# Designing a minibinder for a Heliantheae FBD domain-containing protein

The target, an FBD domain-containing protein from Heliantheae (possibly one domain of it): MLPHLRDLILFGPSFGKEDEIRFVLFLVTSSPNLKKLKIEMNYNPTEAISQTANSLFDLLDYSYVKLDHLDYLEITNFSNMKPEMDFLKLVLAKSPMLKKVRIVINNDVSATDEVKMLKDLLWNPCAYPGVQIKCERS

The starting minibinder: HLPPALRDPARRRRIAAAVRRVYRRHAAEGERLRIPLTFIIDVDRYPLVIPPHDLSEYGRILGRNRAAAEIFLRIVQDVAEELQ

The two are predicted to dock like this:
């Protein structure tokens, strides 16, 4: 446990790889007093998403995840891979104090895929009304 | 767009030296991770910053091994305490 960690900044995880997702989740869930989370994703357009990464969040038990102090989330170089969206939805569902979310979409993501992402996100029940979500392109 | 902790070379060097000291102490006690540790931690606000090269290795080694991941957390906490 890292009870004094307030700010976590991660550069270059690939959410196409199960082990990197597991490590990110381990750090986040080990930091119960986290206030700010910033992740710059590693975008590799030629890398296939592993089947285990793609299904990881479908198999997880979320009941122990509590981000009770998180008030800011930033994800840059977002490619809208299923595990990236699943992670975003998990943080949204488990962060009652979350006020601002900034998503910077990788320029290689098509406008069609961006619209699909926003549609999926807006239909997902937000656990805490009043979250300000800003989506940008890089 | 770099975090403030990454902009000061003297602070980076002090943090890297603390990381090496703490890691060697843990390794001498049998808690060797067999990966280079190059994280940045700021004692004033306790930000943890993991650069991109190390995160892939951290994921490969620590993402599959809970015991190794717990050693990593102890090292991070000890570095934060040493830098206070």
């Amino acid at each position: 446990m890292l009870p004094h960690l307030r700010d976590l900044i991660l550069f270059g995880p690939s959410f196409g790889k199960e082990d990197e997702i597991r490590f990110v989740l381990f750090l986040v869930t080990s930091s119960p007093n986290l206030k700010k989370l910033k992740i710059e994703m590693n975008y590799n357009p030629t890398e296939a998403i592993s089947q285990t990464a793609n299904s990881l969040f479908d198999l997880l038990d979320y009941s122990y995840v509590k981000l009770d102090h998180l008030d800011y989330l930033e994800i840059t170089n977002f490619s809208n891979m299923k595990p990236e969206m699943d992670f975003l939805k998990l943080v949204l569902a488990k962060s009652p104090m979350l006020k601002k979310v900034r998503i910077v979409i990788n320029n290689d993501v098509s406008a069609t895929d961006e619209v699909k992402m926003l549609k999926d996100l807006l239909w997902n029940p937000c656990a805490y009304p009043g979250v300000q979500i800003k989506c940008e392109r890089s | 767009h770099l975090p403030p902790a990454l902009r000061d070379p003297a602070r980076r060097r002090r943090i890297a030296a603390a990381v090496r000291r703490v890691y060697r102490r843990h390794a001498a006690e049998g808690e060797r991770l067999r990966i280079p540790l190059t994280f940045i931690i700021d004692v004033d606000r306790y930000p943890l910053v993991i650069p991109p090269h190390d995160l892939s290795e951290y994921g490969r080694i620590l993402g599959r091994n809970r015991a190794a991941a717990e050693i990593f957390l102890r090292i991070v906490q000890d570095v934060a305490e040493e830098l206070q």

Every structure and outcome here is a computed prediction, not a laboratory measurement.

## The paired strand and the N-terminus

In the first trial, p.Pro47Lys appeared to improve predicted binding. The binder's Pro47 lay against target Asp7, in a strand that paired with the target's own. Lysine kept that contact and added a salt bridge, so either the charge or the removal of a strand-distorting proline could have helped. This variant became the current lead.

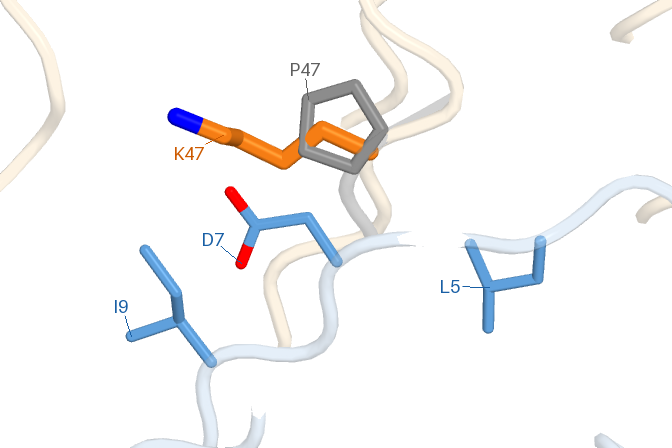
p.Pro47Lys near target Leu5, Asp7 and Ile9, with the old side chain gray, the new one orange and target residues blue. These views use one predicted model apiece and draw its polar contacts as dashes; the description keeps to bonds found in a majority of the models.

With p.His1Tyr in place, the binder was predicted to underperform the current lead. Both rings rested on target Phe11 from the binder's N-terminal loop. Contacts with target Glu20 formed elsewhere, but binder Lys47 lost its salt bridge and binder Arg64 stopped packing on target Asp19, suggesting a less favorable fit overall.

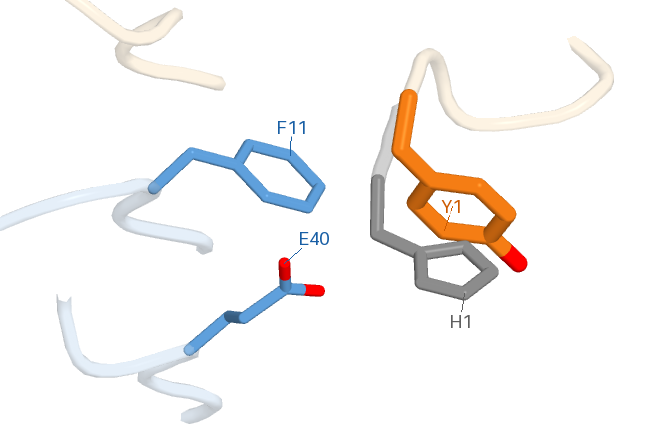
p.His1Tyr near target Phe11 and Glu40, with the old binder overlaid on the new pose.

According to the prediction, the p.Leu48Val variant bound far worse than the current lead. From the binder's paired strand, Leu48 reached target Leu5, Leu8 and Leu27, while its backbone hydrogen-bonded to target Asp7 and Ile9. The variant could not be placed reliably. Valine suits strands, but was probably too short to fill this hydrophobic patch.

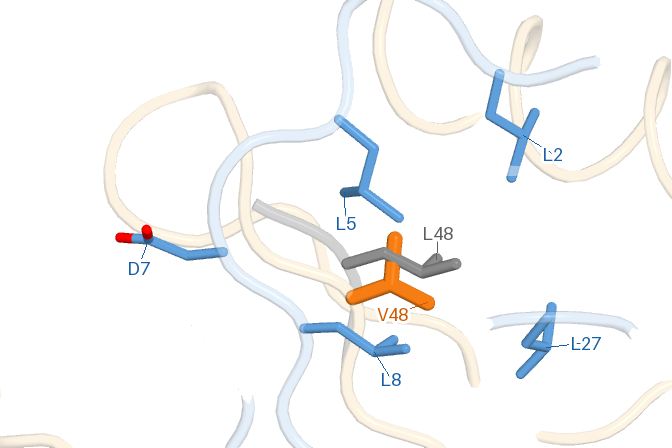
p.Leu48Val with target Leu2, Leu5, Asp7, Leu8 and Leu27.

The notable thing about p.Lys47Glu was that it left the predicted interaction about the same. Glutamate packed on target Asp7 and Ile9, replacing the salt bridge with neighboring negative charges. That tolerance suggested the earlier gain owed more to losing proline than to pairing charges. The current lead kept Lys47.

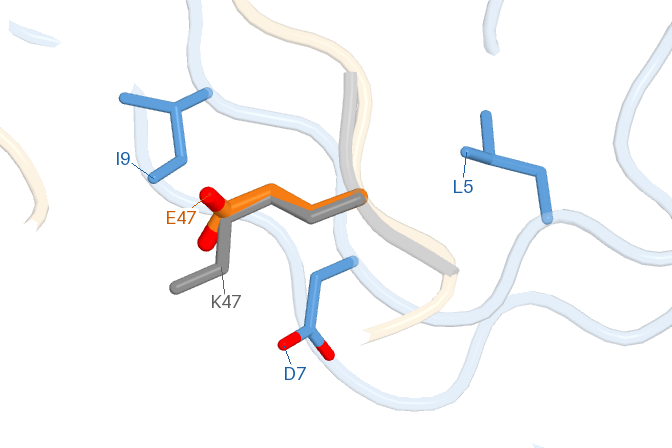
p.Lys47Glu beside target Leu5, Asp7 and Ile9.

## The second helix and the strand before it

Next, p.Leu55Tyr appeared to impair modelled binding. Leu55, in the binder's second helix, touched target Gly12, Pro13 and Phe23. Tyrosine kept these contacts, reached target Phe11 and Glu20, and hydrogen-bonded to the Phe11 backbone. However, the binder's strand lost contacts with target His4 and Leu27, along with the Asp7 salt bridge. The larger ring may have won local contacts by unsettling the strand, and leucine stayed.

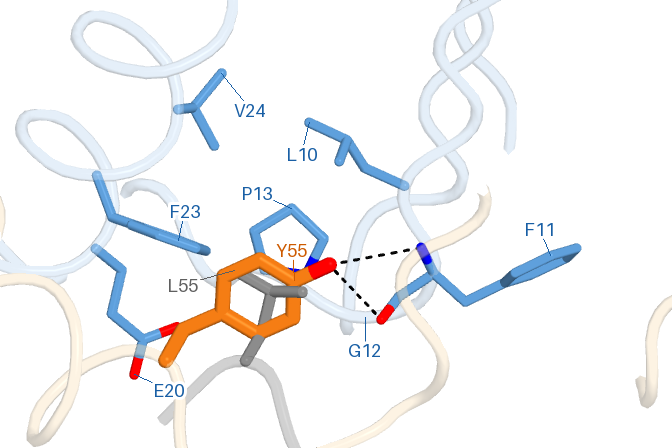
p.Leu55Tyr among target Leu10, Phe11, Gly12, Pro13, Glu20, Phe23 and Val24.

Carrying p.His1Tyr, p.Val49Thr and p.Pro52Met together, the binder was expected to bind less well than the current lead. All three original residues touched target Phe11. Afterward, binder Tyr1 had no lasting target contact, while Thr49 packed on target Ile9 and Phe11 as valine had. Binder Met52, in the second helix, reached target Leu10, Pro13, Phe23 and Val24 and made a backbone hydrogen bond with Phe11. The Asp7 salt bridge and binder Leu48's contact with target Leu27 disappeared. No single substitution could be blamed, and the set was dropped.

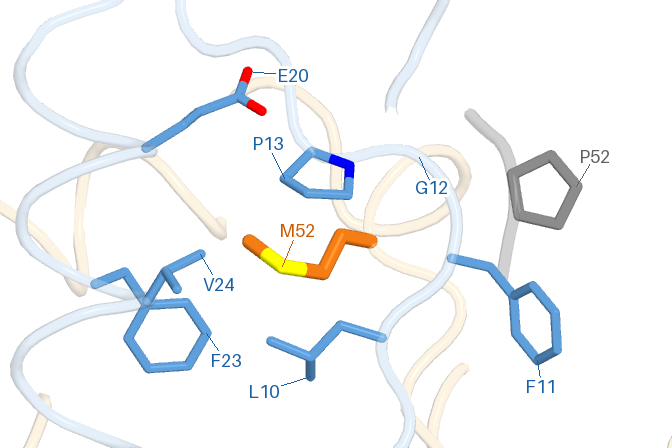
p.Pro52Met near target Leu10 through Pro13, Glu20, Phe23 and Val24, with the old binder overlaid on the new pose.

The prediction put p.Gly59Lys far behind the current lead. Gly59, in the binder's second helix, only grazed target Asp19, Glu20 and Phe23. Lysine might seem a natural partner for those acids, yet no dependable pose emerged. Glycine may have let the helices approach too closely for a side chain to fit.

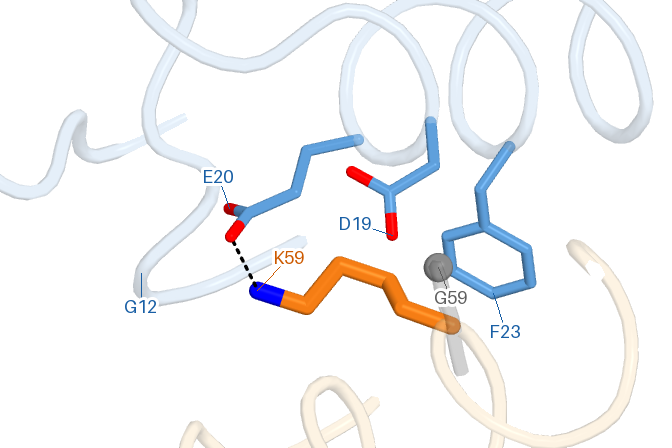
p.Gly59Lys facing target Gly12, Asp19, Glu20 and Phe23.

What stood out about p.Ile50Glu was that it greatly weakened the predicted interaction. The binder's Ile50 extended the strand pairing through backbone hydrogen bonds with target Ile9 and Phe11, and packed on target Leu10 and Leu27. Glutamate left the complex uncertain, plausibly because burying a charge among leucines is costly.

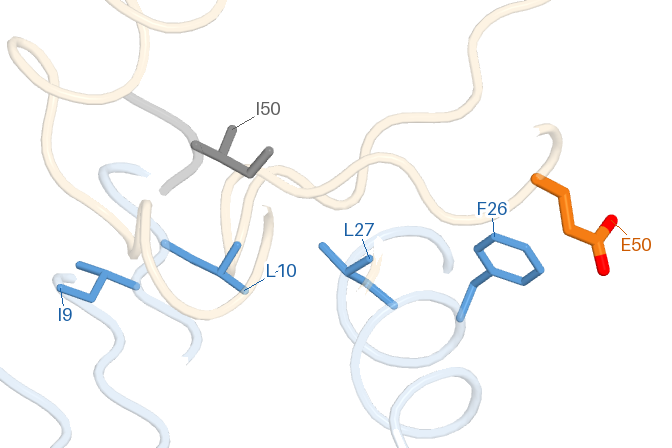
p.Ile50Glu overlaid on the earlier design's pose, with target Ile9, Leu10, Phe26 and Leu27.

In the following trial, p.Tyr58Trp appeared to reduce predicted binding. Either aromatic on the binder's second helix packed against target Phe23, so tryptophan found no new partner. The Asp7 salt bridge and contacts with target Gly12 and Leu27 were lost, hinting that the extra bulk nudged the binder. Tyrosine was retained.

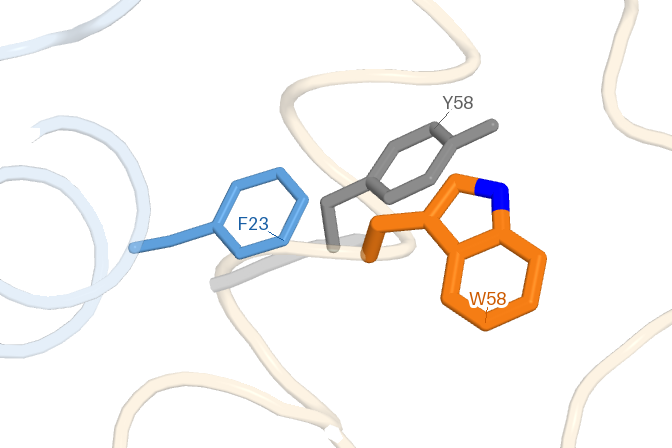
p.Tyr58Trp against target Phe23.

## Around the target's Phe23 helix

With p.Phe72His in place, the binder fell far short of the current lead in the prediction. Phe72 met target Phe23 from the binder's third helix, whereas the histidine variant had no trustworthy placement. A smaller, more polar ring was probably a poor substitute in this hydrophobic contact.

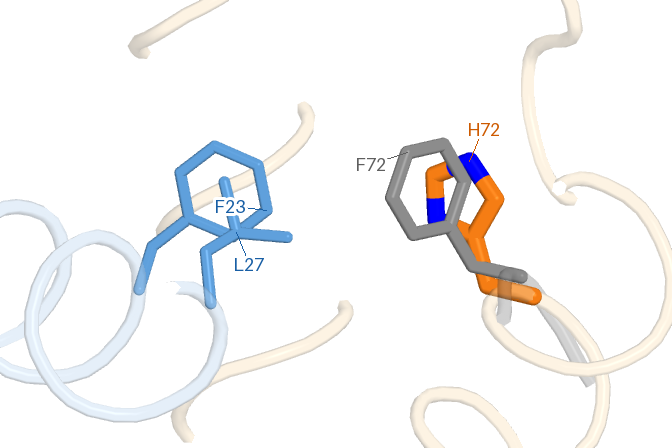
p.Phe72His near target Phe23 and Leu27.

As modelled, the p.Gly59Val variant bound far worse than the current lead. Valine packed on target Asp19, Glu20 and Phe23, which glycine had only brushed. Yet contacts with target Leu27 and Gly12 vanished, as did binder Arg64's salt bridge with target Glu18. Valine seemed to act as a wedge, consistent with a shortage of room.

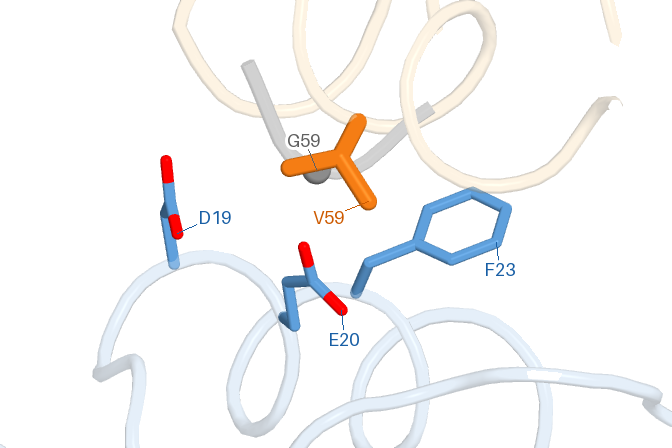
p.Gly59Val against target Asp19, Glu20 and Phe23.

The key point about p.Arg60Phe was that it sharply weakened the computed interaction. Arg60, in the binder's second helix, had only marginal contact with target Asp19, and the variant yielded no convincing pose. So light a contact did not explain the loss, though a positive charge may have suited this acidic neighborhood.

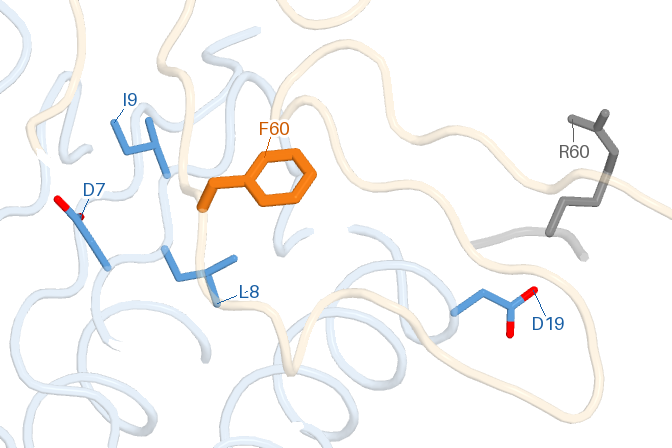
p.Arg60Phe overlaid on the earlier design's pose, with target Asp7, Leu8, Ile9 and Asp19.

Then p.Gly59Glu appeared to impair predicted binding severely. It put an acid where the binder's glycine had skimmed target Asp19, Glu20 and Phe23, and the pose became unreliable. Repulsion may have contributed, but positive, hydrophobic and negative replacements had all fared badly, making size the simplest explanation.

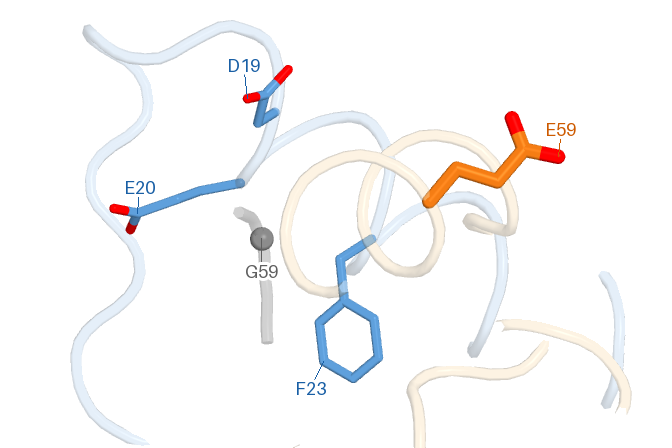
p.Gly59Glu overlaid on the earlier design's pose, with target Asp19, Glu20 and Phe23.

With p.Ile50Ser, the binder was predicted to trail the current lead by a wide margin. Serine was too small and polar to be a likely match for isoleucine's packing on target Leu10 and Leu27, and the binder found no well-defined position. Avoiding a charge here was apparently not enough.

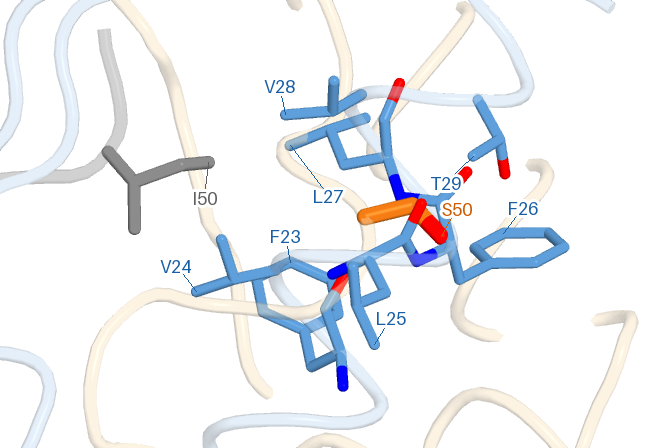
p.Ile50Ser overlaid on the earlier design's pose, with target Phe23 through Thr29.

According to the prediction, p.Ile50Tyr also bound far worse than the current lead. Tyrosine touched target Phe23, but gave up isoleucine's packing on target Leu10 and Leu27 and its backbone bonds to Ile9 and Phe11. Binder Tyr46 also lost its backbone bond to target Asp7. The ring seemed to pry the strands apart, suggesting that this site needed the right shape as well as hydrophobicity. The current lead remained unchanged.

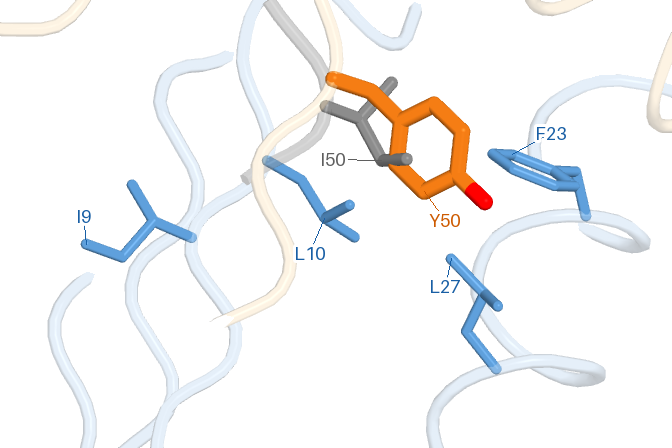
p.Ile50Tyr with target Ile9, Leu10, Phe23 and Leu27.

## The margins of the interface

The thing to know about combining p.His1Tyr, p.Pro52Met and p.Asp54Thr was that it strengthened the predicted interaction. Binder Tyr1 added target Ile9 to the Phe11 contact that histidine had made, and Met52 added target Gly12 to proline's Phe11 contact. Neither Asp54 nor Thr54, in the binder's second helix, touched the target consistently. Nearby, binder Leu55 traded target Gly12 and Phe23 for Leu10.

Removing an acid near the target's acidic patch might have helped. Still, this set differed from the earlier one containing Tyr1 and Met52 at both positions 49 and 54, so no substitution could take sole credit. All three entered the current lead.

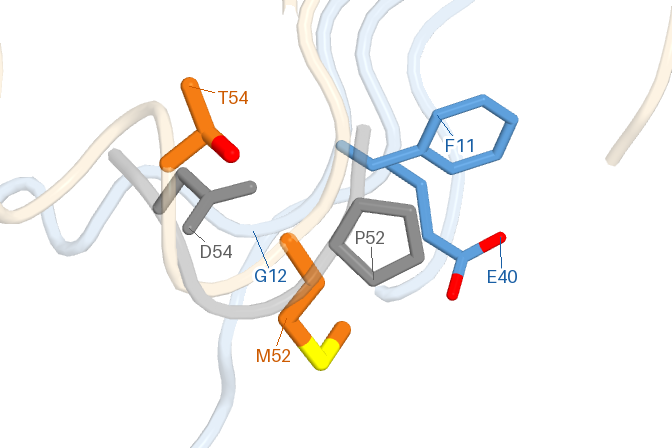
p.Pro52Met and p.Asp54Thr with target Phe11, Gly12 and Glu40.

Together, p.Arg45Tyr, p.Tyr46Phe and p.Gln77Met appeared to damage predicted binding heavily. In the binder's loop before the paired strand, Arg45 had grazed target Asp7, whereas tyrosine packed on and hydrogen-bonded to target His4. Binder Phe46 preserved Tyr46's packing on target His4 and Arg6 and its backbone bonds to Arg6 and Asp7. In the third helix, Met77 packed on target Leu2, which glutamine had only brushed. Contacts with target Ile9, Phe11 and Leu27 were lost elsewhere, perhaps outweighing these gains. The cause could not be isolated, and none was kept.

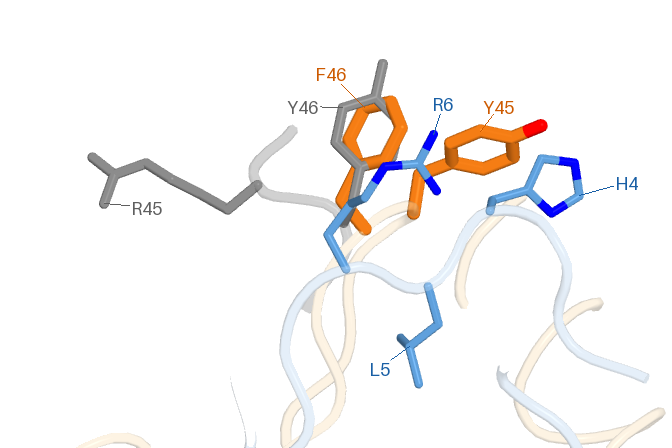
p.Arg45Tyr and p.Tyr46Phe near target His4, Leu5 and Arg6.

With p.Ile40Ala in place, the binder was predicted to lag far behind the current lead. Neither residue, in the binder's first strand, had sustained contact with the target, but binder Leu48 lost target Leu27. Ile40 probably supported the binder's own fold, holding the paired strand in position.

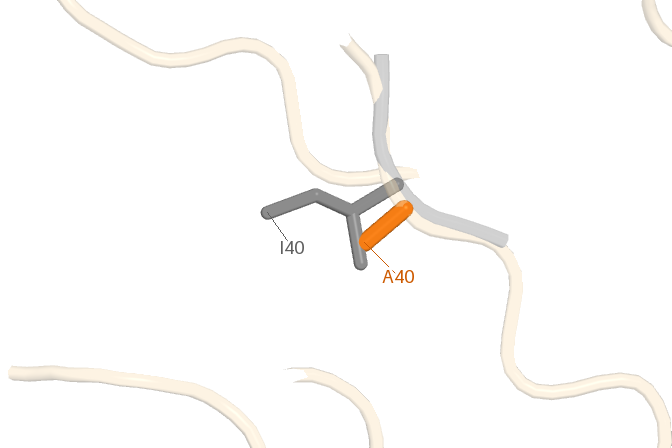
p.Ile40Ala, with no target residue close enough to be drawn.

According to the prediction, the p.Ser56Lys variant bound better than the current lead. Ser56, in the binder's second helix, scarcely reached target Glu20. Lysine formed a salt bridge with it and hydrogen-bonded to the backbone of target Gly12, while binder Leu55 regained target Phe23. These gains seemed to outweigh the nearby positive charge of target Lys17, and the substitution was kept.

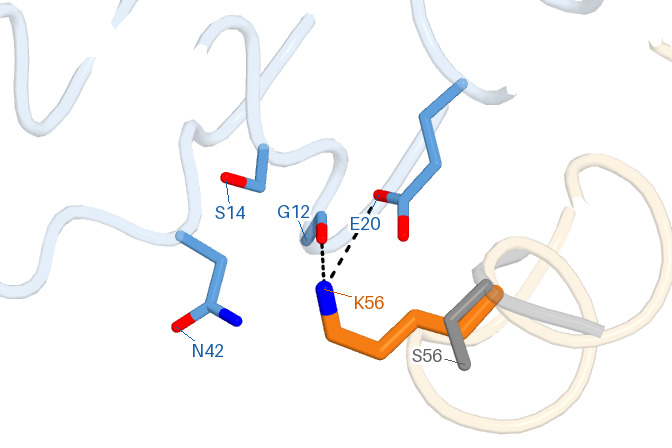
p.Ser56Lys with target Gly12, Ser14, Glu20 and Asn42.

## What the target wants from a binder

The best design overall carried p.His1Tyr, p.Pro47Lys, p.Pro52Met, p.Asp54Thr and p.Ser56Lys. It had a confidently modelled interface and was predicted to bind far better than the starting design.

Its sequence: YLPPALRDPARRRRIAAAVRRVYRRHAAEGERLRIPLTFIIDVDRYKLVIPMHTLKEYGRILGRNRAAAEIFLRIVQDVAEELQ

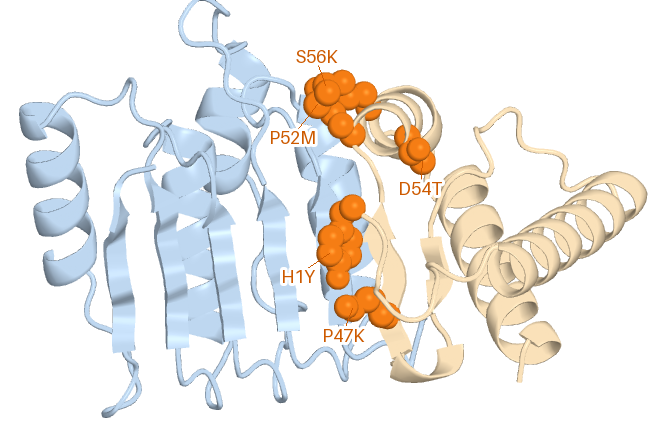
The final complex, with the target pale blue, the binder pale orange and side chains that differ from the start as orange spheres.

The predictions favored a binder strand paired with target Arg6 through Phe11, anchored by the aliphatic side chains of binder Leu48 and Ile50. Binder Leu55, Tyr58 and Phe72 surrounded target Phe23, where the larger or more polar rings tried fared worse. Binder Arg66, Ala69, Glu70 and Leu73 covered target Phe26, though these were never varied.

At the binder's edges, the predictions favored lysine at 56 to reach target Glu20, arginine over phenylalanine at 60, and lysine or glutamate over proline at 47. Tyr1, Met52 and Thr54 were supported only as a group. The changes to avoid were shortening Leu48, making position 50 polar or bulky, adding a side chain at Gly59, and trimming Ile40, which mattered despite lying away from the target.